Researcher: The target is an archaeal Toprim domain-containing protein: MIEMRGKGSQKEARLERLKEEIIEYIAGVPDCSAADIVHYLSNERRMRNHGLTTRKVGLFIPRYLSDIIGFKLDNTTGKRLYRVAA

The starting nanobody, numbered sequentially along its chain: DVQLVESGGGLVQAGGSLRLSCAASGFIFKYQAMYWGRQAPGKGREWVSGITFSGSRTAYASSVKGRFTISRDNAKNTLYLQMNNLKPEDTALYYCVKRVRPGGSLDEIDEELAYWGQGTQVTVSS

Computed backbone of the complex, before any changes:
């Protein structure tokens, strides 16, 4: 457990909570888009992080969650559809 | 198909201990928060405890705090409840619980928006 024992760590705790929220959503709603994730976080979770956009989600997932979350491209729109990696 | 199968209940004297298990399947257990609930005779279902998918945070009803410990083994798709210092008022059917949709607080379950197992009976005699 290398994190968040409260010391200078509100930012770290928010980051870990954001990771967990994104993972839990994608695992429960496979093949969702970044827009779906932003909508969920903004509306259902009341913002663990109101500053997220679809672009930020698209950068966040490969930076922090690439071993857990993969995607396929939607044949019609070309947008990423996220799912738990095999 | 979500399946939640509880075990480990039984008859125990006050002050005793039991460990409940829940075998889970039909969903990605290691990435879903999990909960225990219970229903005492003649009463409604109530939330007992919750745990994040990583185990990083847990929550307990005030009536069990300090006596019960929720835990999980994600490699085995199993949820646990260690119950110590049992009291007659802990007598209930205990349920493993998963929310239908991701999200929500650890410290509550909307009964109608969750999957509940069949339950395992815990009976505490005085």
């Amino acid at each position: 457990m290398i994190e968040m024992r409260g010391k200078g760590s509100q930012k770290e705790a928010r980051l870990e909570r954001l990771k967990e929220e994104i993972i839990e959503y994608i695992a429960g709603v496979p093949d969702c888009s970044a827009a779906d994730i932003v909508h969920y976080l903004s509306n259902e979770r009341r913002m663990r992080n109101h500053g997220l956009t679809t672009r930020k989600v698209g950068l966040f997932i490969p930076r922090y969650l690439s071993d857990i979350i993969g995607f396929k491209l939607d044949n019609t729109t070309g947008k990423r559809l996220y799912r738990v990696a095999a | 198909d979500v399946q939640l199968v509880e075990s480990g209940g039984g008859l125990v004297q006050a002050g005793g201990s039991l460990r409940l298990s829940c075998a889970a399947s039909g969903f990605i257990f290691k990435y879903q928060a999990m909960y225990w609930g219970r229903q005492a005779p003649g009463k409604g279902r109530e939330w007992v405890s919750g745990i994040t998918f990583s185990g990083s945070r847990t929550a307990y009803a005030s009536s069990v705090k300090g006596r019960f410990t929720i835990s999980r083994d994600n490699a085995k798709n199993t949820l646990y409840l260690q119950m110590n210092n049992l009291k007659p008022e802990d007598t209930a059917l205990y349920y493993c619980v998963k929310r239908v949709r991701p999200g929500g607080s650890l410290d509550e379950i909307d009964e109608e928006l969750a999957y509940w197992g069949q339950g395992t009976q815990v009976t505490v005699s005085s």

Modeller: All structures and outcomes here are computed predictions, with no lab measurement behind them.

Researcher: Binder F53, in CDR2, rests against target E20 and I23, while R101, in CDR3, forms a salt bridge with target E44. Characterise the predicted outcome of F53Y+R101K.

Modeller: Predicted binding is greatly impaired, and no reliable complex emerges. The added hydroxyl or the shorter cation could be responsible; this pair cannot separate them.

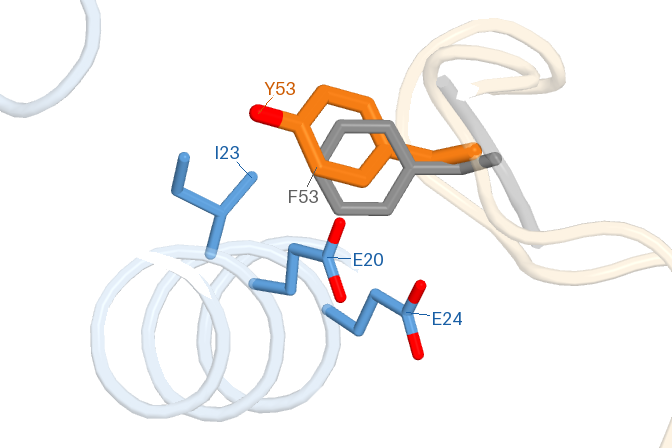
F53Y beside target E20, I23 and E24, with the old side chain gray, the new one orange and target residues blue. The close-ups each come from a single predicted structure, whose polar contacts are dashed; the text counts only contacts that most of the models share.

Researcher: At the same positions, does F53N+R101S make the modelled binder stickier?

Modeller: No, far less sticky, with no dependable pose. The mutations remove both an aromatic ring and a positive charge, and either loss might matter.

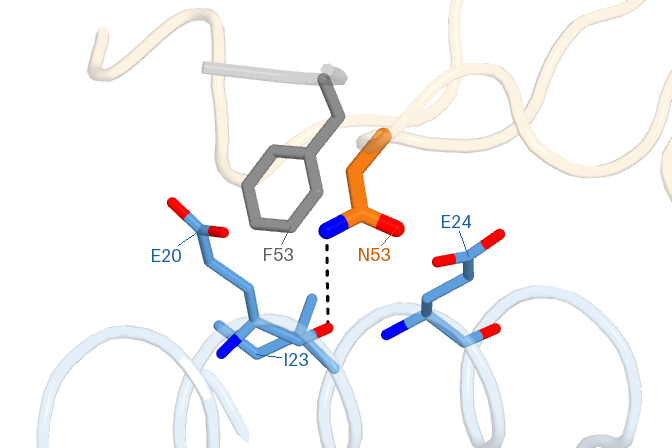
F53N with target E20, I23 and E24.

Researcher: Binder S54, in CDR2, hydrogen-bonds to target E20. Is S54D predicted to bind more strongly?

Modeller: No, much more weakly, and its placement is uncertain. Aspartate probably replaces a hydrogen-bond donor with a charge that repels the glutamate.

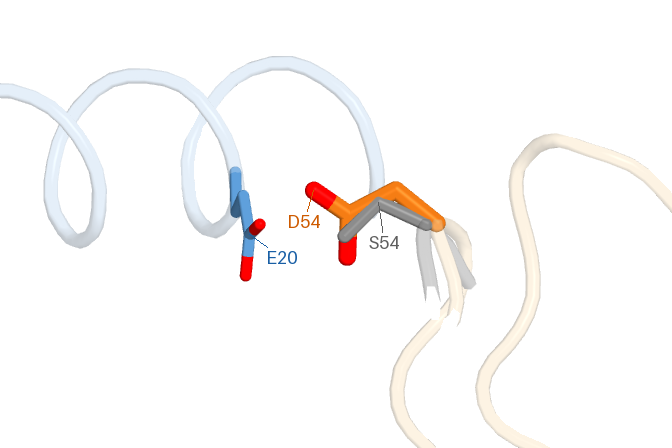
S54D overlaid on the earlier pose, beside target E20.

Researcher: Is F53N alone likely to hurt, given the ring's contact with target E20 and I23?

Modeller: Yes, it likely hurts badly: no convincing complex is predicted. A small polar amide presumably cannot cover that stretch of helix as phenylalanine does.

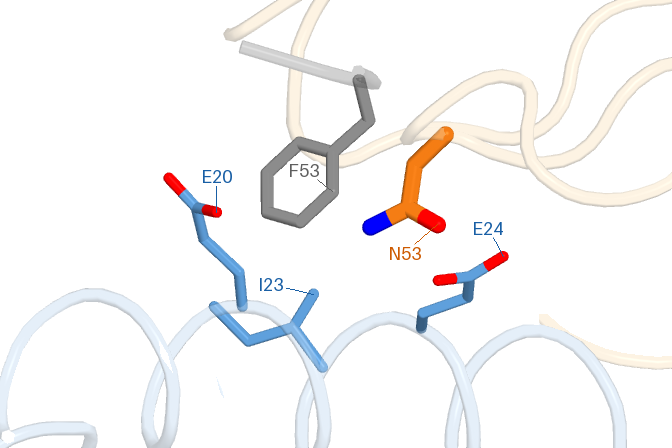
The single mutation F53N near target E20, I23 and E24.

Researcher: Binder R101 pairs with target E44, and the backbone of G103 hydrogen-bonds to target Y40. Is R101Y+G103K tolerated without loss of predicted affinity?

Modeller: Yes, it is about unchanged. Y101 finds no lasting partner and K103 only grazes target Y40. Binder P102 also loses target V29, and G104 its bond to target R45. The salt bridge seems dispensable here, though the contacts don't explain what compensates. The starting sequence remains the working design.

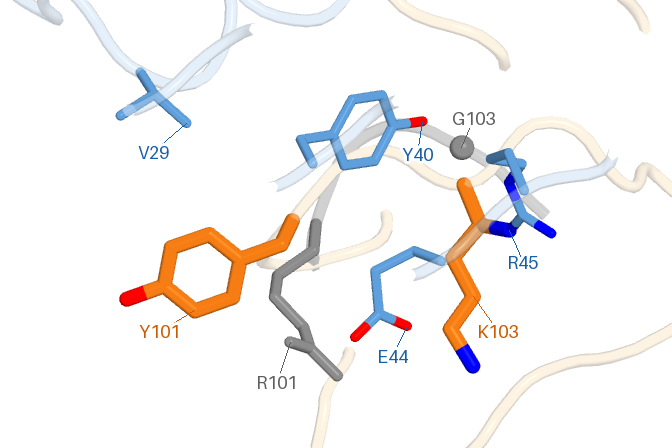
R101Y+G103K with target V29, Y40, E44 and R45.

Researcher: Binder F53 lies against target E20 and I23, and G104 makes that backbone bond to target R45. What is the predicted outcome of F53Y+G104Y?

Modeller: Severely impaired binding, without a trustworthy pose. Both mutants containing F53Y fare badly, which casts suspicion on it, but tyrosine at 104 could also crowd the interface.

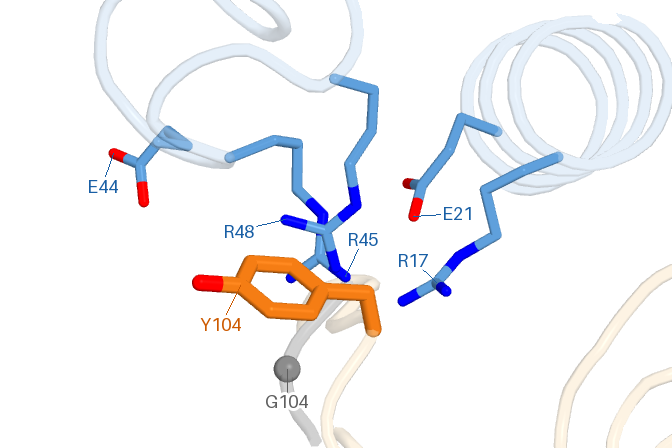
G104Y overlaid on the earlier pose, among target R17, E21, E44, R45 and R48.

Researcher: Binder Y31, in CDR1, covers target I23, A27, I68 and V84, and G103 bonds to target Y40. Does Y31N+G103T make the modelled binder stickier?

Modeller: No, much less sticky, and it has no clear docking position. Stripping a ring from that hydrophobic patch is a plausible cause, although threonine's effect isn't separated out.

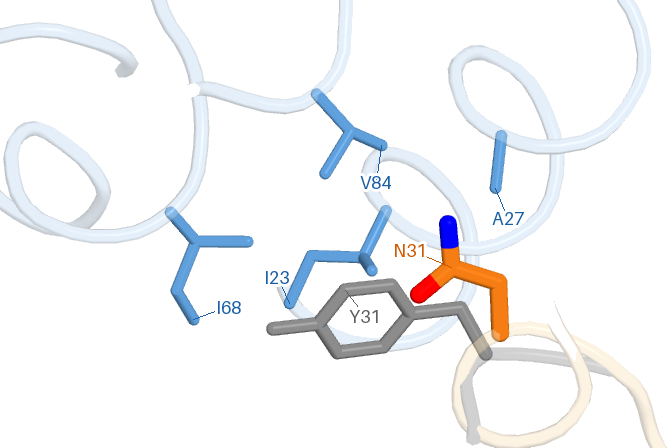
Y31N overlaid on the earlier pose, with target I23, A27, I68 and V84.

Researcher: Binder G103 offers only its backbone to target Y40. Is G103R predicted to bind more strongly?

Modeller: Yes, it appears stronger, and becomes the working design. R103 brushes target E24, Y40, E44 and R45, while binder R57 loses its packing against target R17, and P102 against V29. A cation near two glutamates may help, but such light contacts explain little.

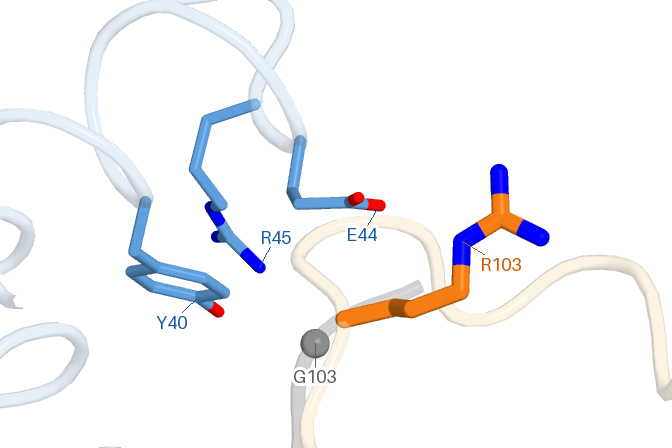
G103R with target Y40, E44 and R45.

Researcher: Binder R101 now just skims target Y25. Is R101E likely to hurt?

Modeller: Yes, the predicted damage is large, leaving no reliable pose. Since the tyrosine mutant was tolerated earlier, the likelier problem is adding negative charge near an acidic surface that includes target E44.

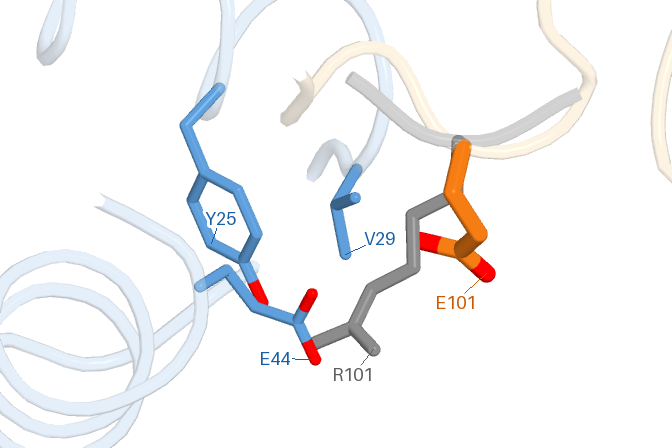
R101E overlaid on the earlier pose, near target Y25, V29 and E44.

Researcher: Binder Y31 still covers target I23, A27, I68 and V84. Is Y31V tolerated?

Modeller: No, predicted affinity falls sharply and the binding mode becomes uncertain. Valine is hydrophobic but probably too short to span the patch.

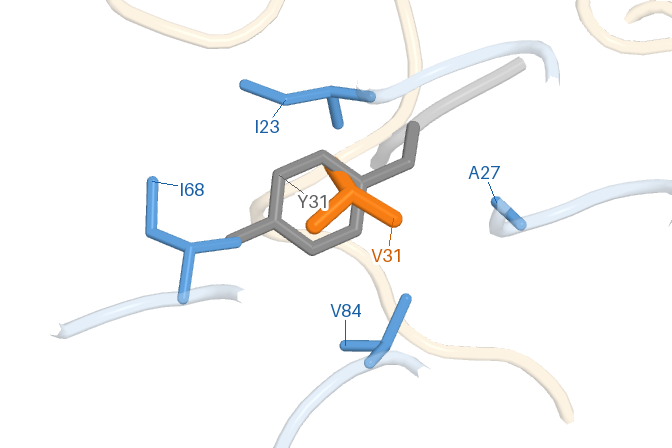
Y31V facing target I23, A27, I68 and V84.

Researcher: Binder R57, in CDR2, sits near the like charges of target R17 and R45. Characterise the prediction for R57L.

Modeller: Greatly impaired binding, with no credible complex. Those contacts don't explain it, since removing repulsion should help. R57 pairs with target E20 in the starting design, so its charge may suit the wider acidic surface.

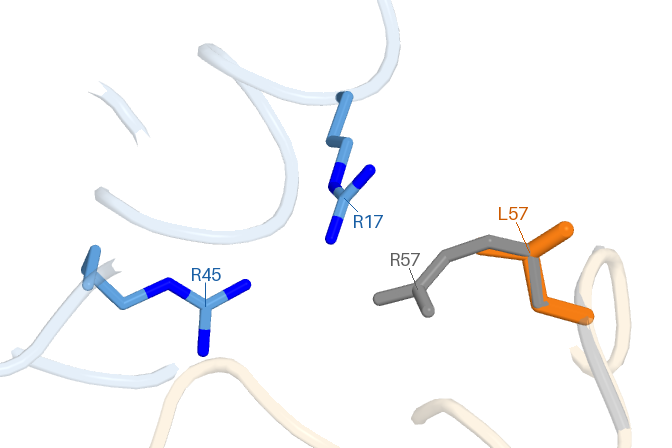
R57L overlaid on the earlier pose, with target R17 and R45.

Researcher: Binder Q32, in CDR1, hydrogen-bonds to the backbone of target E24. Does Q32L make the modelled binder stickier?

Modeller: Yes, stickier, so it joins G103R in the working design. Leucine nestles against target E24 and A27. Binder Y31 gives up target A27, and R57 no longer lies near target R45. Nonpolar coverage of this helix seems worth more than the hydrogen bond.

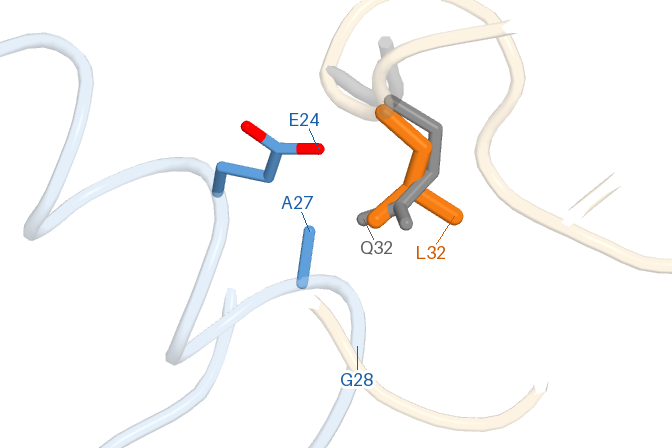
Q32L with target E24, A27 and G28.

Researcher: Binder R101 now hydrogen-bonds to target Y25. Is R101K predicted to bind more strongly?

Modeller: No, it appears comparable, and arginine stays. Lysine lacks that bond and only grazes target V29, so the bond looks optional when the charge is kept.

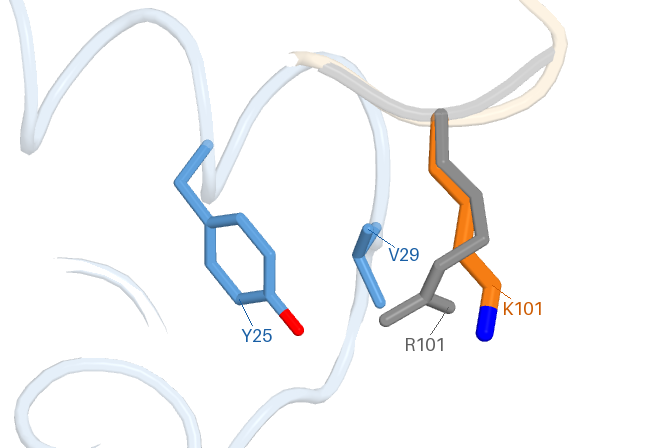
R101K near target Y25 and V29.

Researcher: The backbone of binder G104 now hydrogen-bonds to target E44. Is G104P likely to hurt?

Modeller: No, the predicted interaction stays about the same, and glycine is kept. Proline contacts target E21, Y40 and E44 but has no backbone NH to donate, so packing may offset the lost bond. Binder R57 also loses a salt bridge to target E21 and an unfavorable approach to R46.

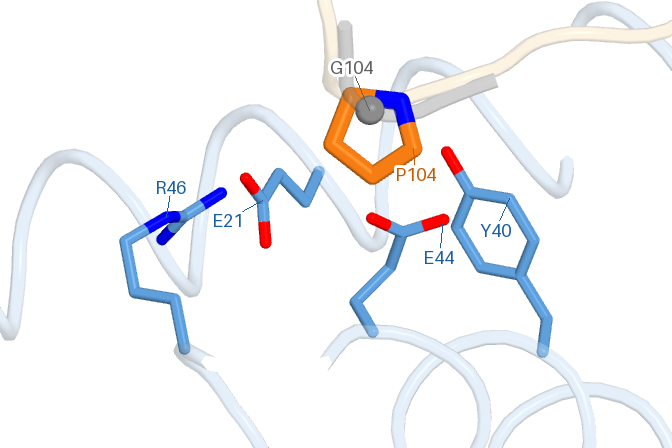
G104P among target E21, Y40, E44 and R46.

Researcher: Returning to binder R101 and its bond to target Y25, is R101M tolerated?

Modeller: No, predicted affinity drops. Methionine leans on target V29, with neither the bond nor the charge. Set beside lysine, this suggests a cation helps. The earlier uncharged tyrosine mutant held up, but it also gained a lysine at 103.

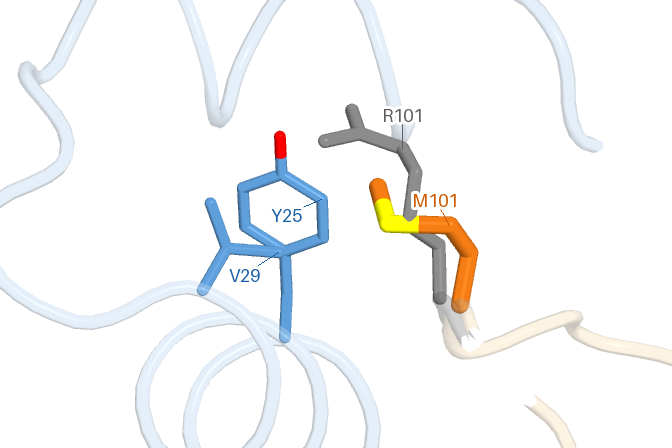
R101M near target Y25 and V29.

Researcher: Binder F53 now lies across target E20, I23 and E24. What is the predicted outcome of F53H?

Modeller: Heavily impaired binding, with no settled pose. Histidine is aromatic but smaller and more polar, so this site apparently needs a hydrophobic ring.

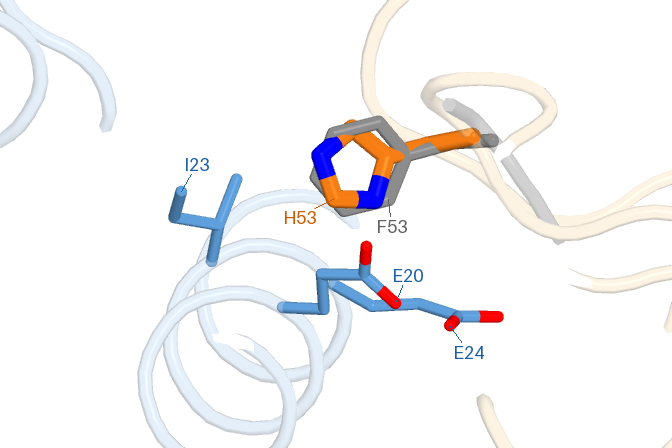
F53H with target E20, I23 and E24.

Researcher: Binder T52, in CDR2, lightly touches target E20, and G104 bonds to target E44. Does T52S+G104L make the modelled binder stickier?

Modeller: Yes, stickier, and both enter the working design. S52 has no persistent contact. L104 fits against target E21, Y40, L41 and E44 while keeping the backbone bond, and binder R103 now rests against E44. Binder R57 loses its pairing with target E21 and its proximity to R46. Leucine plausibly combines proline's packing with glycine's bond, but neither mutation is tested alone.

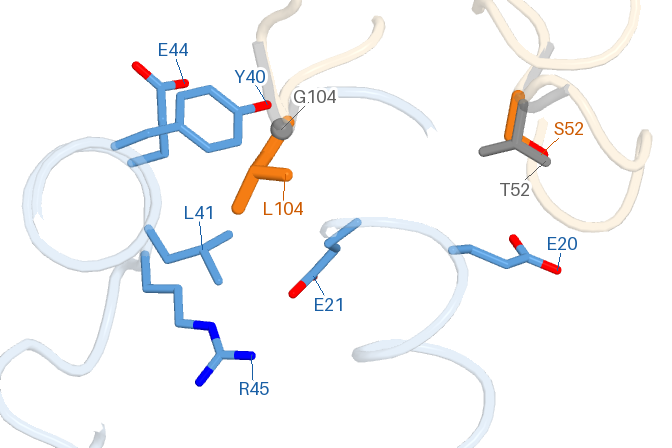
T52S+G104L with target E20, E21, Y40, L41, E44 and R45.

Researcher: Neither binder S52 nor E108, in CDR3, holds a consistent target contact. Is S52N+E108S predicted to bind more strongly?

Modeller: Yes, it appears stronger, and both are carried forward. N52 just reaches target E20, and S108 stays out of steady contact, so the contacts don't account for the gain. Removing a negative charge may suit this acidic surface.

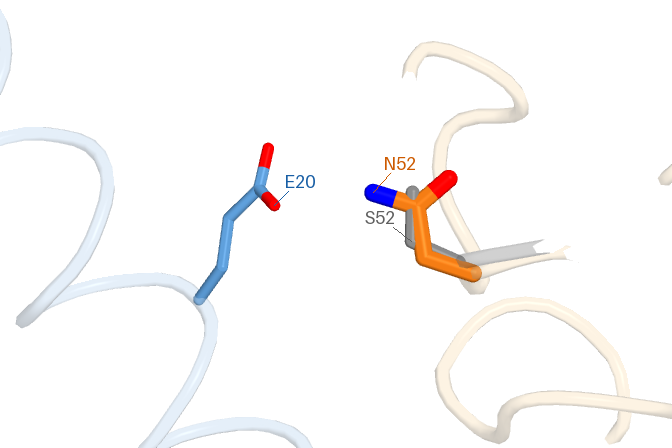
S52N beside target E20.

Researcher: The backbone of binder A33, in CDR1, hydrogen-bonds to target E24. Is A33N likely to hurt?

Modeller: Yes, the predicted loss is large. Asparagine presses against target E24 and the backbone bond disappears, probably because the larger side chain disturbs the close approach.

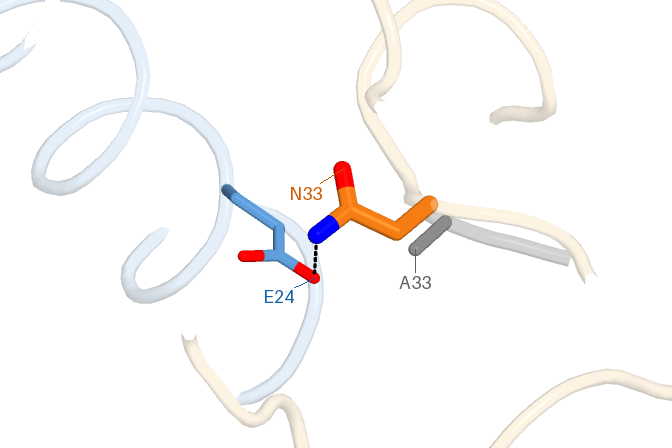
A33N beside target E24.

Researcher: Which design comes out best overall?

Modeller: The one carrying Q32L+T52N+G103R+G104L+E108S, which has a confidently modelled interface and is predicted to bind far better than the start: DVQLVESGGGLVQAGGSLRLSCAASGFIFKYLAMYWGRQAPGKGREWVSGINFSGSRTAYASSVKGRFTISRDNAKNTLYLQMNNLKPEDTALYYCVKRVRPRLSLDSIDEELAYWGQGTQVTVSS

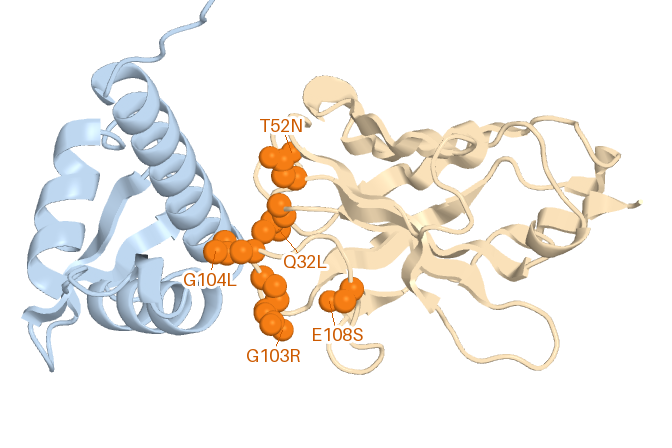
The final complex, with the target pale blue, the binder pale orange and side chains that differ from the start as orange spheres.

Researcher: What does this target want from a binder?

Modeller: The predictions favor hydrophobic coverage of the helix running from target E20 to G28. Binder F53 covers target E20, I23 and E24, L32 covers E24, A27 and G28, and the large ring of Y31 spans I23, I68 and V84. Small residues suit the close hydrogen bonds, from binder S54 to target E20 and from the A33 backbone to target E24.

In CDR3, they favor a cation at 101, near target Y25 and V29, and arginine at 103, which ends up forming a salt bridge with target E44. Binder P102, never varied, sits against target Y25 and Y40. Leucine at 104 adds packing while preserving the backbone bond to target E44. Binder R57 is worth keeping despite its like-charged neighbor.

They disfavor acidic residues at binder positions 54 and 101, a smaller side chain at 31, a more polar one at 53, and extra bulk at 33.